Side-chain substitutions in a minibinder against a Vibrio transcriptional regulator

The target, a Vibrio transcriptional regulator or possibly one domain of it: PELSDLQSKAIACWLDGCLRVFQYASYQDPQKAYQTLLYTSAKLEQAACQVSTDILIKDWCLRRLQHLTVVALEFCNQQCDQNKWQEQAHSLIESHVALMRSLHWNESKKHDQGLPH

The starting binder, 70 residues long: MEELKRIYRRIARLFEEIKRVYAEEGEEPPTTIAELFVRPGPRPPGAERLIEELDELIDEYFELVRELRQ

The two are predicted to dock like this:
Amino acid sequence: PELSDLQSKAIACWLDGCLRVFQYASYQDPQKAYQTLLYTSAKLEQAACQVSTDILIKDWCLRRLQHLTVVALEFCNQQCDQNKWQEQAHSLIESHVALMRSLHWNESKKHDQGLPH
Amino acid sequence: MEELKRIYRRIARLFEEIKRVYAEEGEEPPTTIAELFVRPGPRPPGAERLIEELDELIDEYFELVRELRQ
């Protein structure tokens, strides 16, 4: 429990730094800002998907990944080239939902003991 | 589809309210939704309930996306 708490605090500090980099780049270089969000998301996904990751840390990472997806959607909605950026937004949504399904994240959180078919 | 836009708009409004609560307490308002969930230290009075509500709306948004994309 203490190691899990230290791990989540360390990841939170890193994530906060990544968000600051994103914010700084947002108006100057939108493509670079977006790549920062993608990089951050990929690292959270890697942490969540490691077999050795504690289940509480895995849940914490997936929750933060969901929040990052919302940030990315908001960012895409603010861009001038809506055709390009909306295509990327739809891809992000599909990727996030697919990840949730592959990890059974929402199903586990609901604690459904029924027999799924 | 209009349901997803409605939930998204509610999320945006709630985030603006949360920023206002932070500013009223003399705290630096967050610039992104994700920041709310990683920022260290205690949250201003009244912000905790709003942030919990925001997180629930975000869950609702992606649950609906999941259902529509099945």

The site is largely helical. The binder's third helix lays Ile58, Tyr61, Phe62 and Val65 along a target surface that includes Val70, Leu73, Ile93 and His96, while Asp55 and Asp59 pair with the target's Arg63. From the second helix, Ala34, Phe37 and Val38 meet a patch around the target's Leu15, Leu19 and His67. The first helix contributes Tyr8.

All structures and binding outcomes here are computed, and none has been tested by experiment. Each variant is built on and compared with the reference, the best design so far, which is initially the starting binder.

D55T with Q70E leaves a much weaker binder in the prediction. In the reference, the binder's Asp55 forms a salt bridge with target Arg63 and a hydrogen bond with His67, while its Gln70 only grazes target Arg101. The variant has no reliable placement. Threonine is uncharged and branches close to the backbone, so it may serve those partners poorly, though Q70E could share the blame.

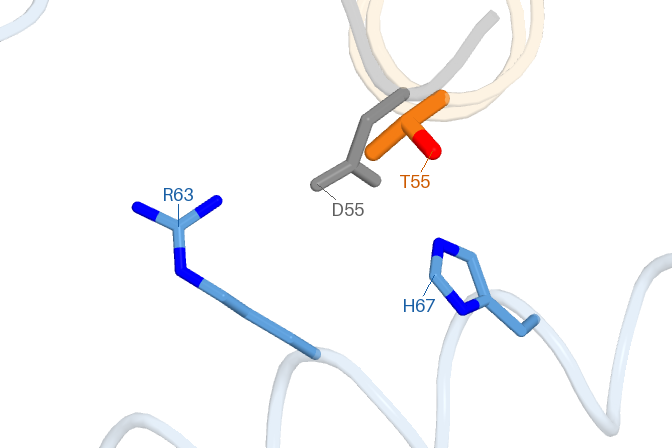
D55T beside target Arg63 and His67, with the old side chain in gray, the new one in orange and target residues in blue. The close-ups each come from a single predicted structure, whose polar contacts are dashed; the text counts only contacts that most of the models share.

Here Y8H and F37Y are examined together. Predicted binding is greatly diminished. Binder position 8 trades its hydrogen bond to target Asn77 for one to Glu74, and Tyr37 rests against target Arg64 and His67 as phenylalanine did. The binder's Ala34 loses target His67, Asp55 its bridge to Arg63, and Val65 its contact with Val97, suggesting a disturbance that spreads across the interface.

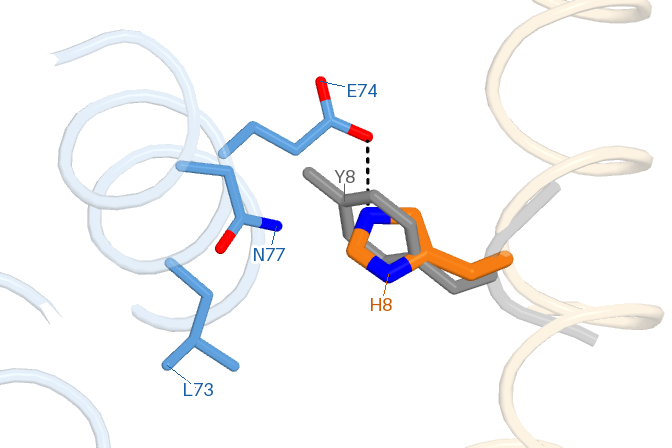
Y8H with target Leu73, Glu74 and Asn77.

With I58F and F62Y, the modelled association seems to deteriorate sharply. The binder's Ile58 normally lies against target Gln66 and Val70, and Phe62, a helical turn away, nestles among Gln66, Thr69, Val70 and His96. Both replacements add bulk to one face of the helix. Crowding could explain why no convincing complex emerges.

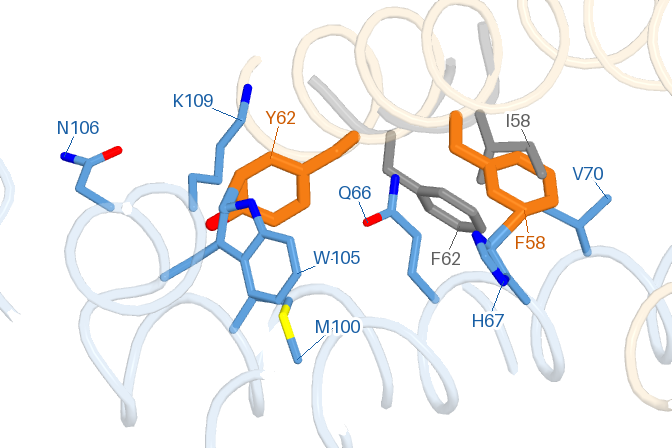
F62Y and I58F near target Gln66, His67, Val70 and Trp105.

The predicted binding verdict for Y8H with F62L: worsened. The binder's His8 again bonds to target Glu74, and Leu62 keeps the neighbors that phenylalanine had. Binder Ile58 gains target His67 and Arg66 gains His96, while Val65 loses Val97. These contacts do not clearly explain the decline, although leucine may fill the space less completely than a flat ring.

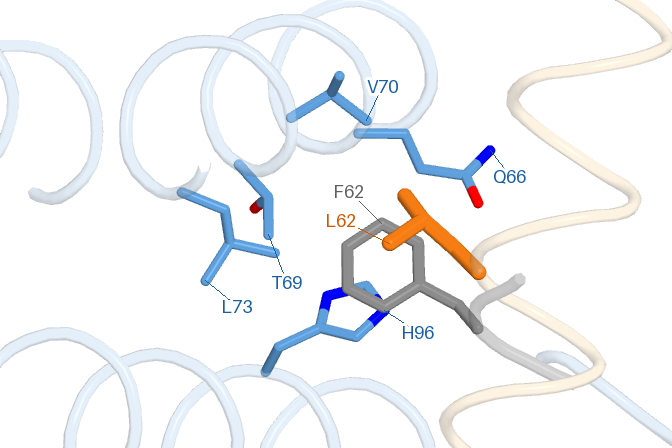
F62L among target Gln66, Thr69, Val70, Leu73 and His96.

The D55N and R69E variant's predicted affinity is lower than the reference's. Binder Asn55 keeps the hydrogen bond to target His67 but cannot form the salt bridge to Arg63. At binder position 69, an arginine that paired with target Glu94 becomes a glutamate close to that same acid. Repulsion is a plausible cost, though it cannot be separated from the change at 55.

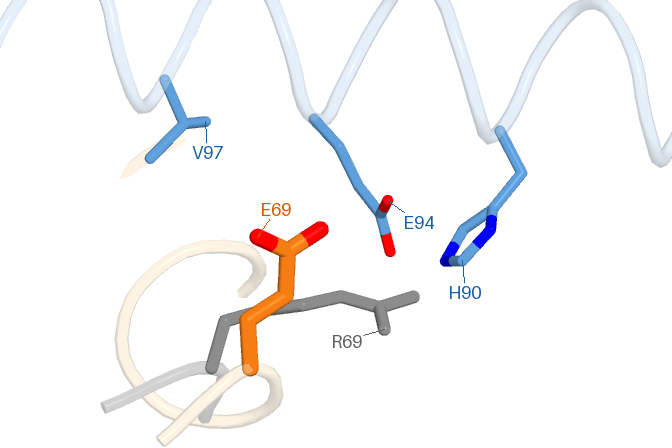
R69E facing target His90, Glu94 and Val97.

A34T with E63V makes for a far weaker binder, as modelled. The binder's Ala34 sat against target Leu19 and His67. Threonine instead touches Leu15, Leu19 and Leu68 and hydrogen bonds to the backbone of Leu68. Binder position 63 merely shifts from brushing target Asn106 to brushing His111. Even with binder Ile33 and Ile58 gaining contacts the design suffers, perhaps because the larger residue at 34 changes how the second helix sits.

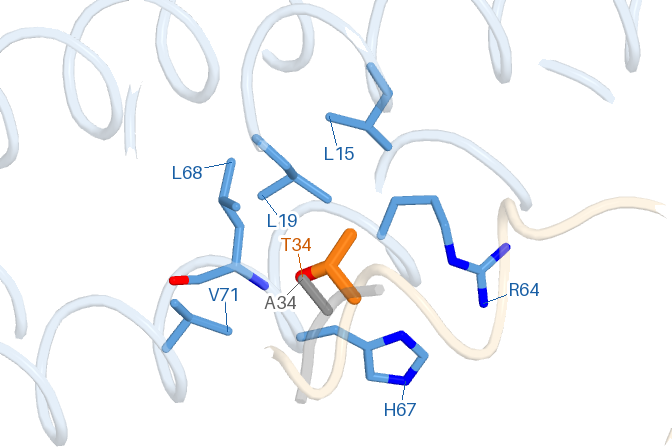
A34T with target Leu15, Leu19, His67 and Leu68.

Next come I58L and F62Y. Computed binding is severely diminished, and the complex is too uncertain to yield new contacts. Leucine preserves the size of the binder's Ile58 beside target Val70, so extra bulk there cannot be the cause this time. Suspicion falls on the hydroxyl that tyrosine brings to the Phe62 site, although neither substitution is tested alone.

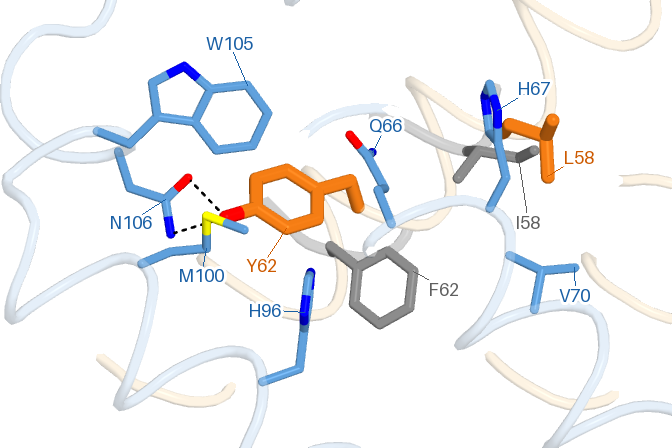
F62Y and I58L near target Gln66, Val70, His96 and Met100.

With Y61H and F62V, the predicted association falls away steeply, leaving no dependable binding arrangement. The binder's Tyr61 had covered target Leu73, next to the surface held by Phe62. Histidine is smaller and more polar than tyrosine, and valine is much shorter than phenylalanine, so the pair probably strips away nonpolar contact.

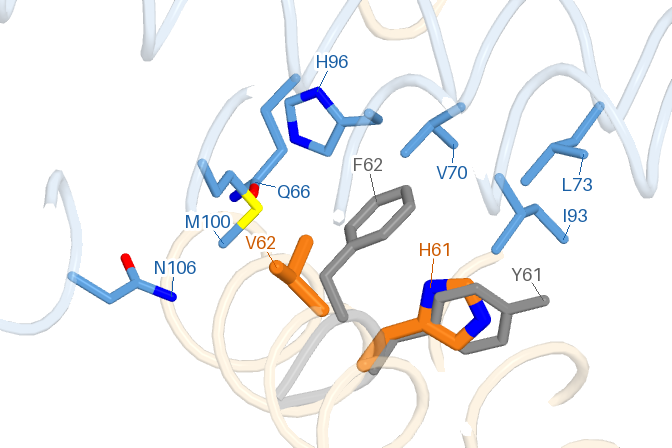
F62V and Y61H laid onto the reference pose, near target Val70, Leu73, Ile93 and His96.

For T32S with F62P, the computed verdict is greatly worsened binding. Serine lacks the methyl group of the binder's Thr32, which lies against target Phe22 and Val71. Proline removes the ring at 62 and also a backbone hydrogen-bond donor, which likely distorts the third helix. The variant finds no clear seat on the target.

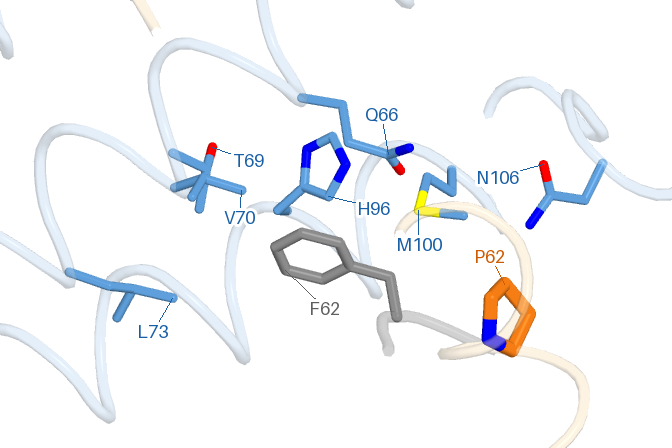
F62P laid onto the reference pose, with target Gln66, Thr69, Val70 and His96.

Seemingly, the I33A and F62N variant has far lower predicted affinity than the reference, and its position on the target is unresolved. The binder's Ile33 only skims target Val70 and Val71, so Phe62 has more to lose. Asparagine's short, polar amide is presumably a poor replacement for a ring lying against Val70 and His96.

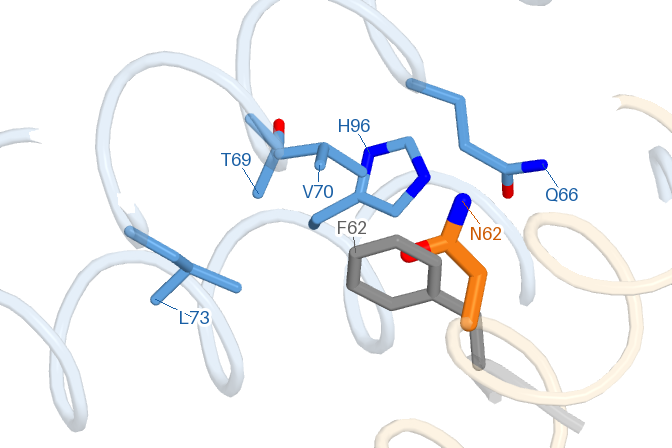
F62N laid onto the reference pose, among target Thr69, Val70, Leu73 and His96.

D59Y with F62L leaves the binder much weaker in the model. Its Asp59 had formed a salt bridge with target Arg63 and a hydrogen bond with Gln66. Leu62 allowed a defined complex when paired with Y8H but does not here, which suggests that replacing this small acid with a bulky, neutral ring adds damage of its own.

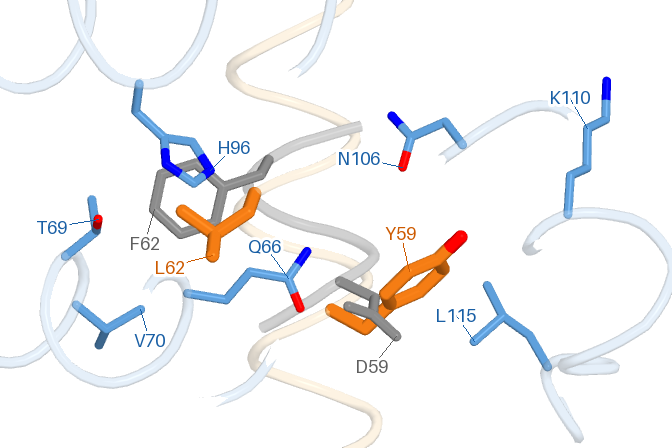
F62L and D59Y near target Gln66, Val70, His96 and Asn106.

Here the pair is Y8N and F37N. Predicted binding is greatly reduced, with no trustworthy placement. The binder gives up the ring that reached target Asn77 and the one that leaned on Arg64 and His67. Asparagine can form hydrogen bonds, but it probably lacks the reach and surface to replace either.

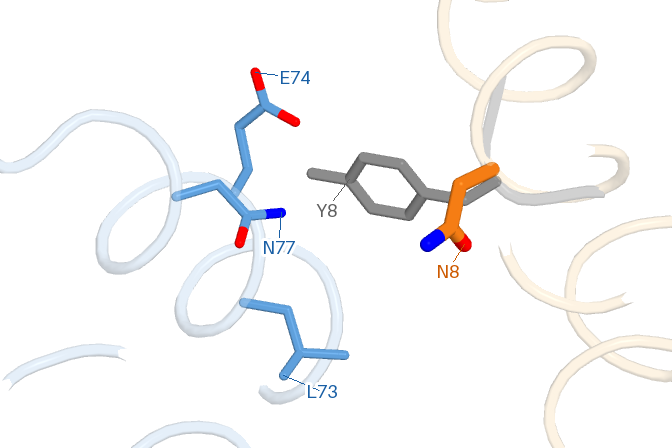
Y8N laid onto the reference pose, beside target Leu73, Glu74 and Asn77.

With A34I and F62R, the computed association seems to deteriorate badly, and no new contacts can be assigned. Isoleucine may overfill the space between the binder's Ala34 and target Leu19 and His67, consistent with the threonine variant. Arginine brings a charge to the partly nonpolar Phe62 site, where losing water would be costly.

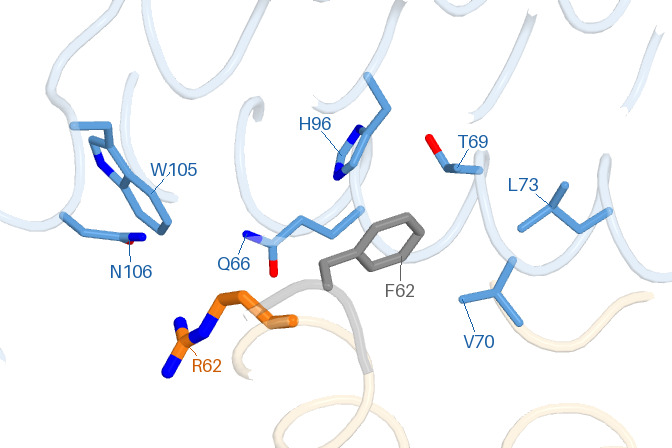
F62R among target Gln66, Thr69, Val70, His96 and Trp105.

The verdict on E35K with D55Y is much worse predicted binding, without a settled complex. The binder's Glu35 only brushes target Leu19, while Asp55 engages Arg63 and His67. Tyrosine may be too large for that polar spot. Together the substitutions also make the binder more positive, which could be unwelcome near the target's Arg63 and Arg64.

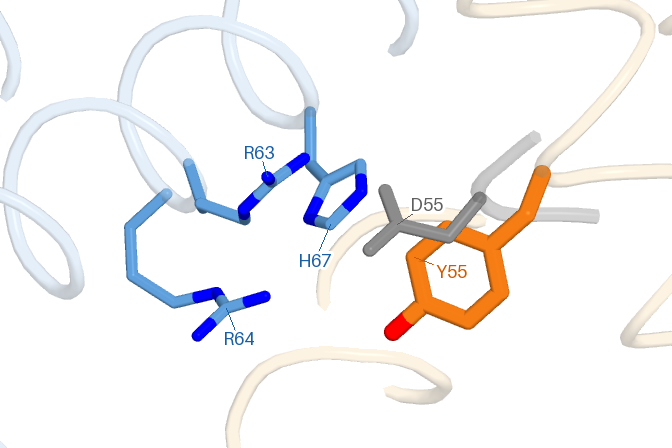
D55Y beside target Arg63, Arg64 and His67.

The F37Y and E63V variant's modelled affinity is far below the reference's, and its binding mode is uncertain. A hydroxyl joins the binder ring that meets target Arg64 and His67, and an acid at the interface's edge disappears. Each substitution has appeared in another poor pair, so either or both could be responsible.

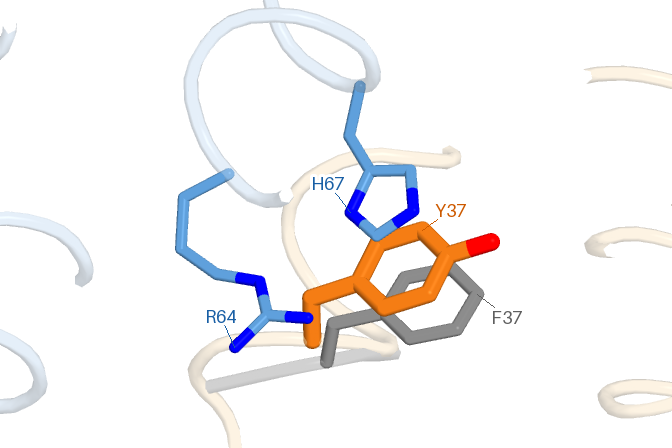
F37Y laid onto the reference pose, with target Arg64 and His67.

D55N with I58F gives a far weaker predicted binder that adopts no convincing position. Binder Asn55 still bonded to target His67 when paired with R69E. That points toward Phe58, whose ring may not fit where isoleucine meets target Gln66 and Val70, compounding the lost charge at 55.

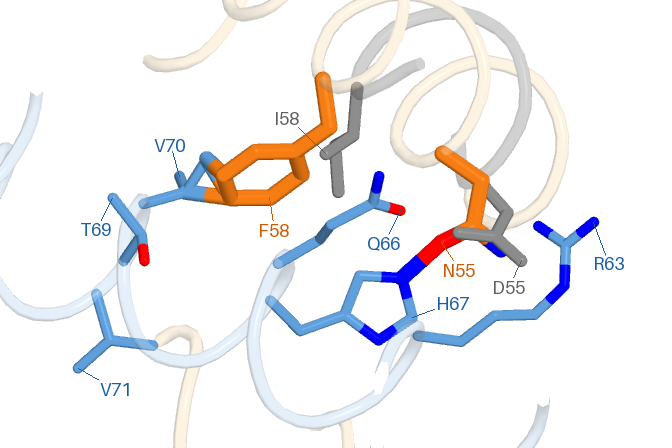
I58F and D55N near target Arg63, Gln66, His67 and Val70.

Now Y8F and I33V are examined. Predicted binding is enhanced. Without its hydroxyl, binder residue 8 gives up the hydrogen bond to target Asn77 and settles against Val70, Leu73 and Glu74. Binder Val33 skims target Val70 and Val71 much as isoleucine did, while Ile58 gains His67 and Val65 loses Val97. A nonpolar ring at 8 plausibly suits this surface better than the polar residues tried, though I33V may contribute. Both substitutions carry forward into the new reference.

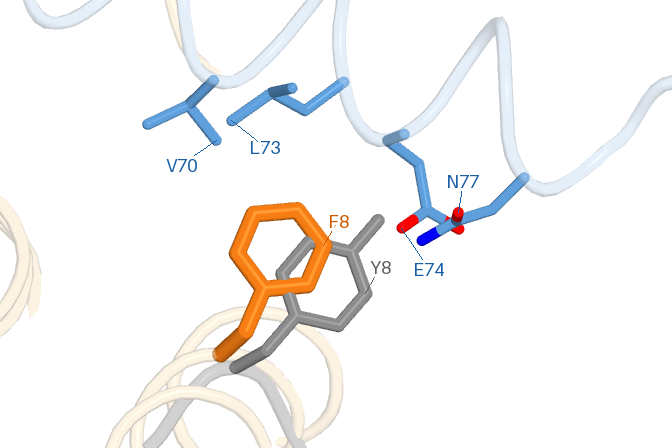
Y8F with target Val70, Leu73, Glu74 and Asn77.

With A12M and R69Y, the modelled association seems to improve. The binder's Ala12 had no consistent contact, whereas the longer methionine reaches target Glu74. Tyr69 keeps what arginine had in this reference with target Ile93 and Val97, plus a backbone hydrogen bond to Arg101, but forgoes the salt bridge to Glu94. Binder Asp55 gains a hydrogen bond to target His117, and Phe37 swaps packing against Arg64 for a backbone hydrogen bond. Added nonpolar contact may outweigh the lost bridge. The pair is kept, and this becomes the reference.

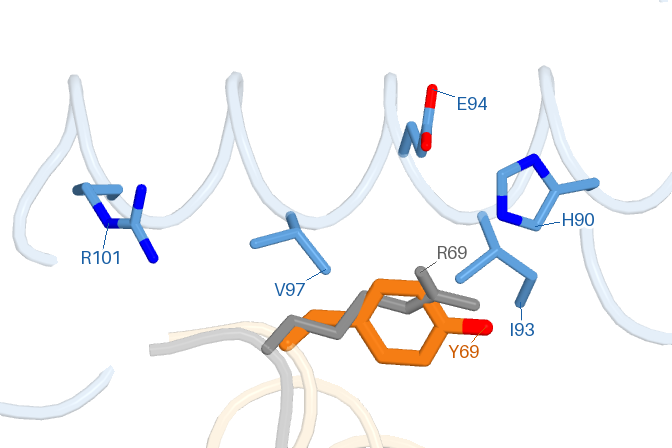
R69Y with target His90, Ile93, Glu94, Val97 and Arg101.

For F62K with Q70G, the predicted verdict is greatly worsened binding, with no credible complex. The binder's Gln70 had only a glancing contact with target Arg101. Lysine at 62 is the likelier cause, since it puts a flexible, charged chain where a ring met target Thr69, Val70 and His96.

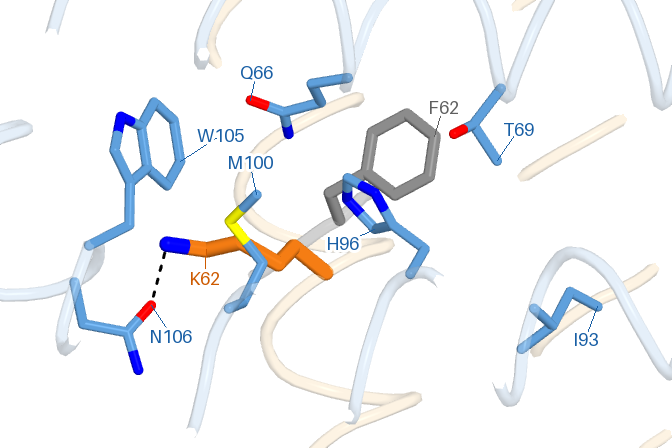
F62K near target Gln66, Thr69, His96 and Met100.

The best design overall carries Y8F, A12M, I33V and R69Y. It is predicted to bind far better than the starting binder, with a confidently modelled interface.

Its sequence: MEELKRIFRRIMRLFEEIKRVYAEEGEEPPTTVAELFVRPGPRPPGAERLIEELDELIDEYFELVRELYQ

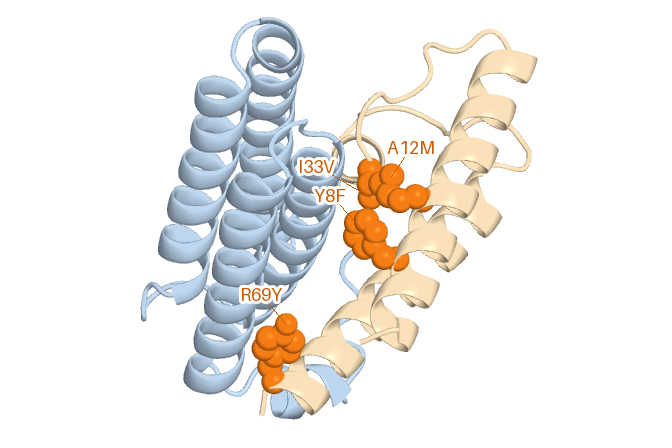
The whole final complex, with the target in pale blue, the binder in pale orange and side chains that differ from the start as orange spheres.

The predictions favor a continuous nonpolar face along the target's Val70, Leu73, Ile93 and Val97. On the binder, that means phenylalanine at 62, isoleucine at 58, tyrosine at 61 and valine at 65, extended by phenylalanine at 8, methionine at 12 and tyrosine at 69. Every variant that replaces Phe62 fares worse, with leucine alone sometimes preserving a defined complex. Around the target's Leu19 and His67, the preference appears to be a small binder residue at 34 and an unmodified phenylalanine at 37.

The binder's polar positions favor small acids at 55 and 59. In the final model, Asp55 bonds to target His67 and His117, Asp59 bonds to Gln66, and both Asp59 and Glu63 pair with target Lys109. Since substitutions were always tested in pairs, individual preferences remain inferences. With that caution, the predictions argue against charge, polar groups or proline at binder position 62, extra bulk at 34, 55, 58 or 59, small polar residues at 8, and an acid at 69 facing the target's Glu94.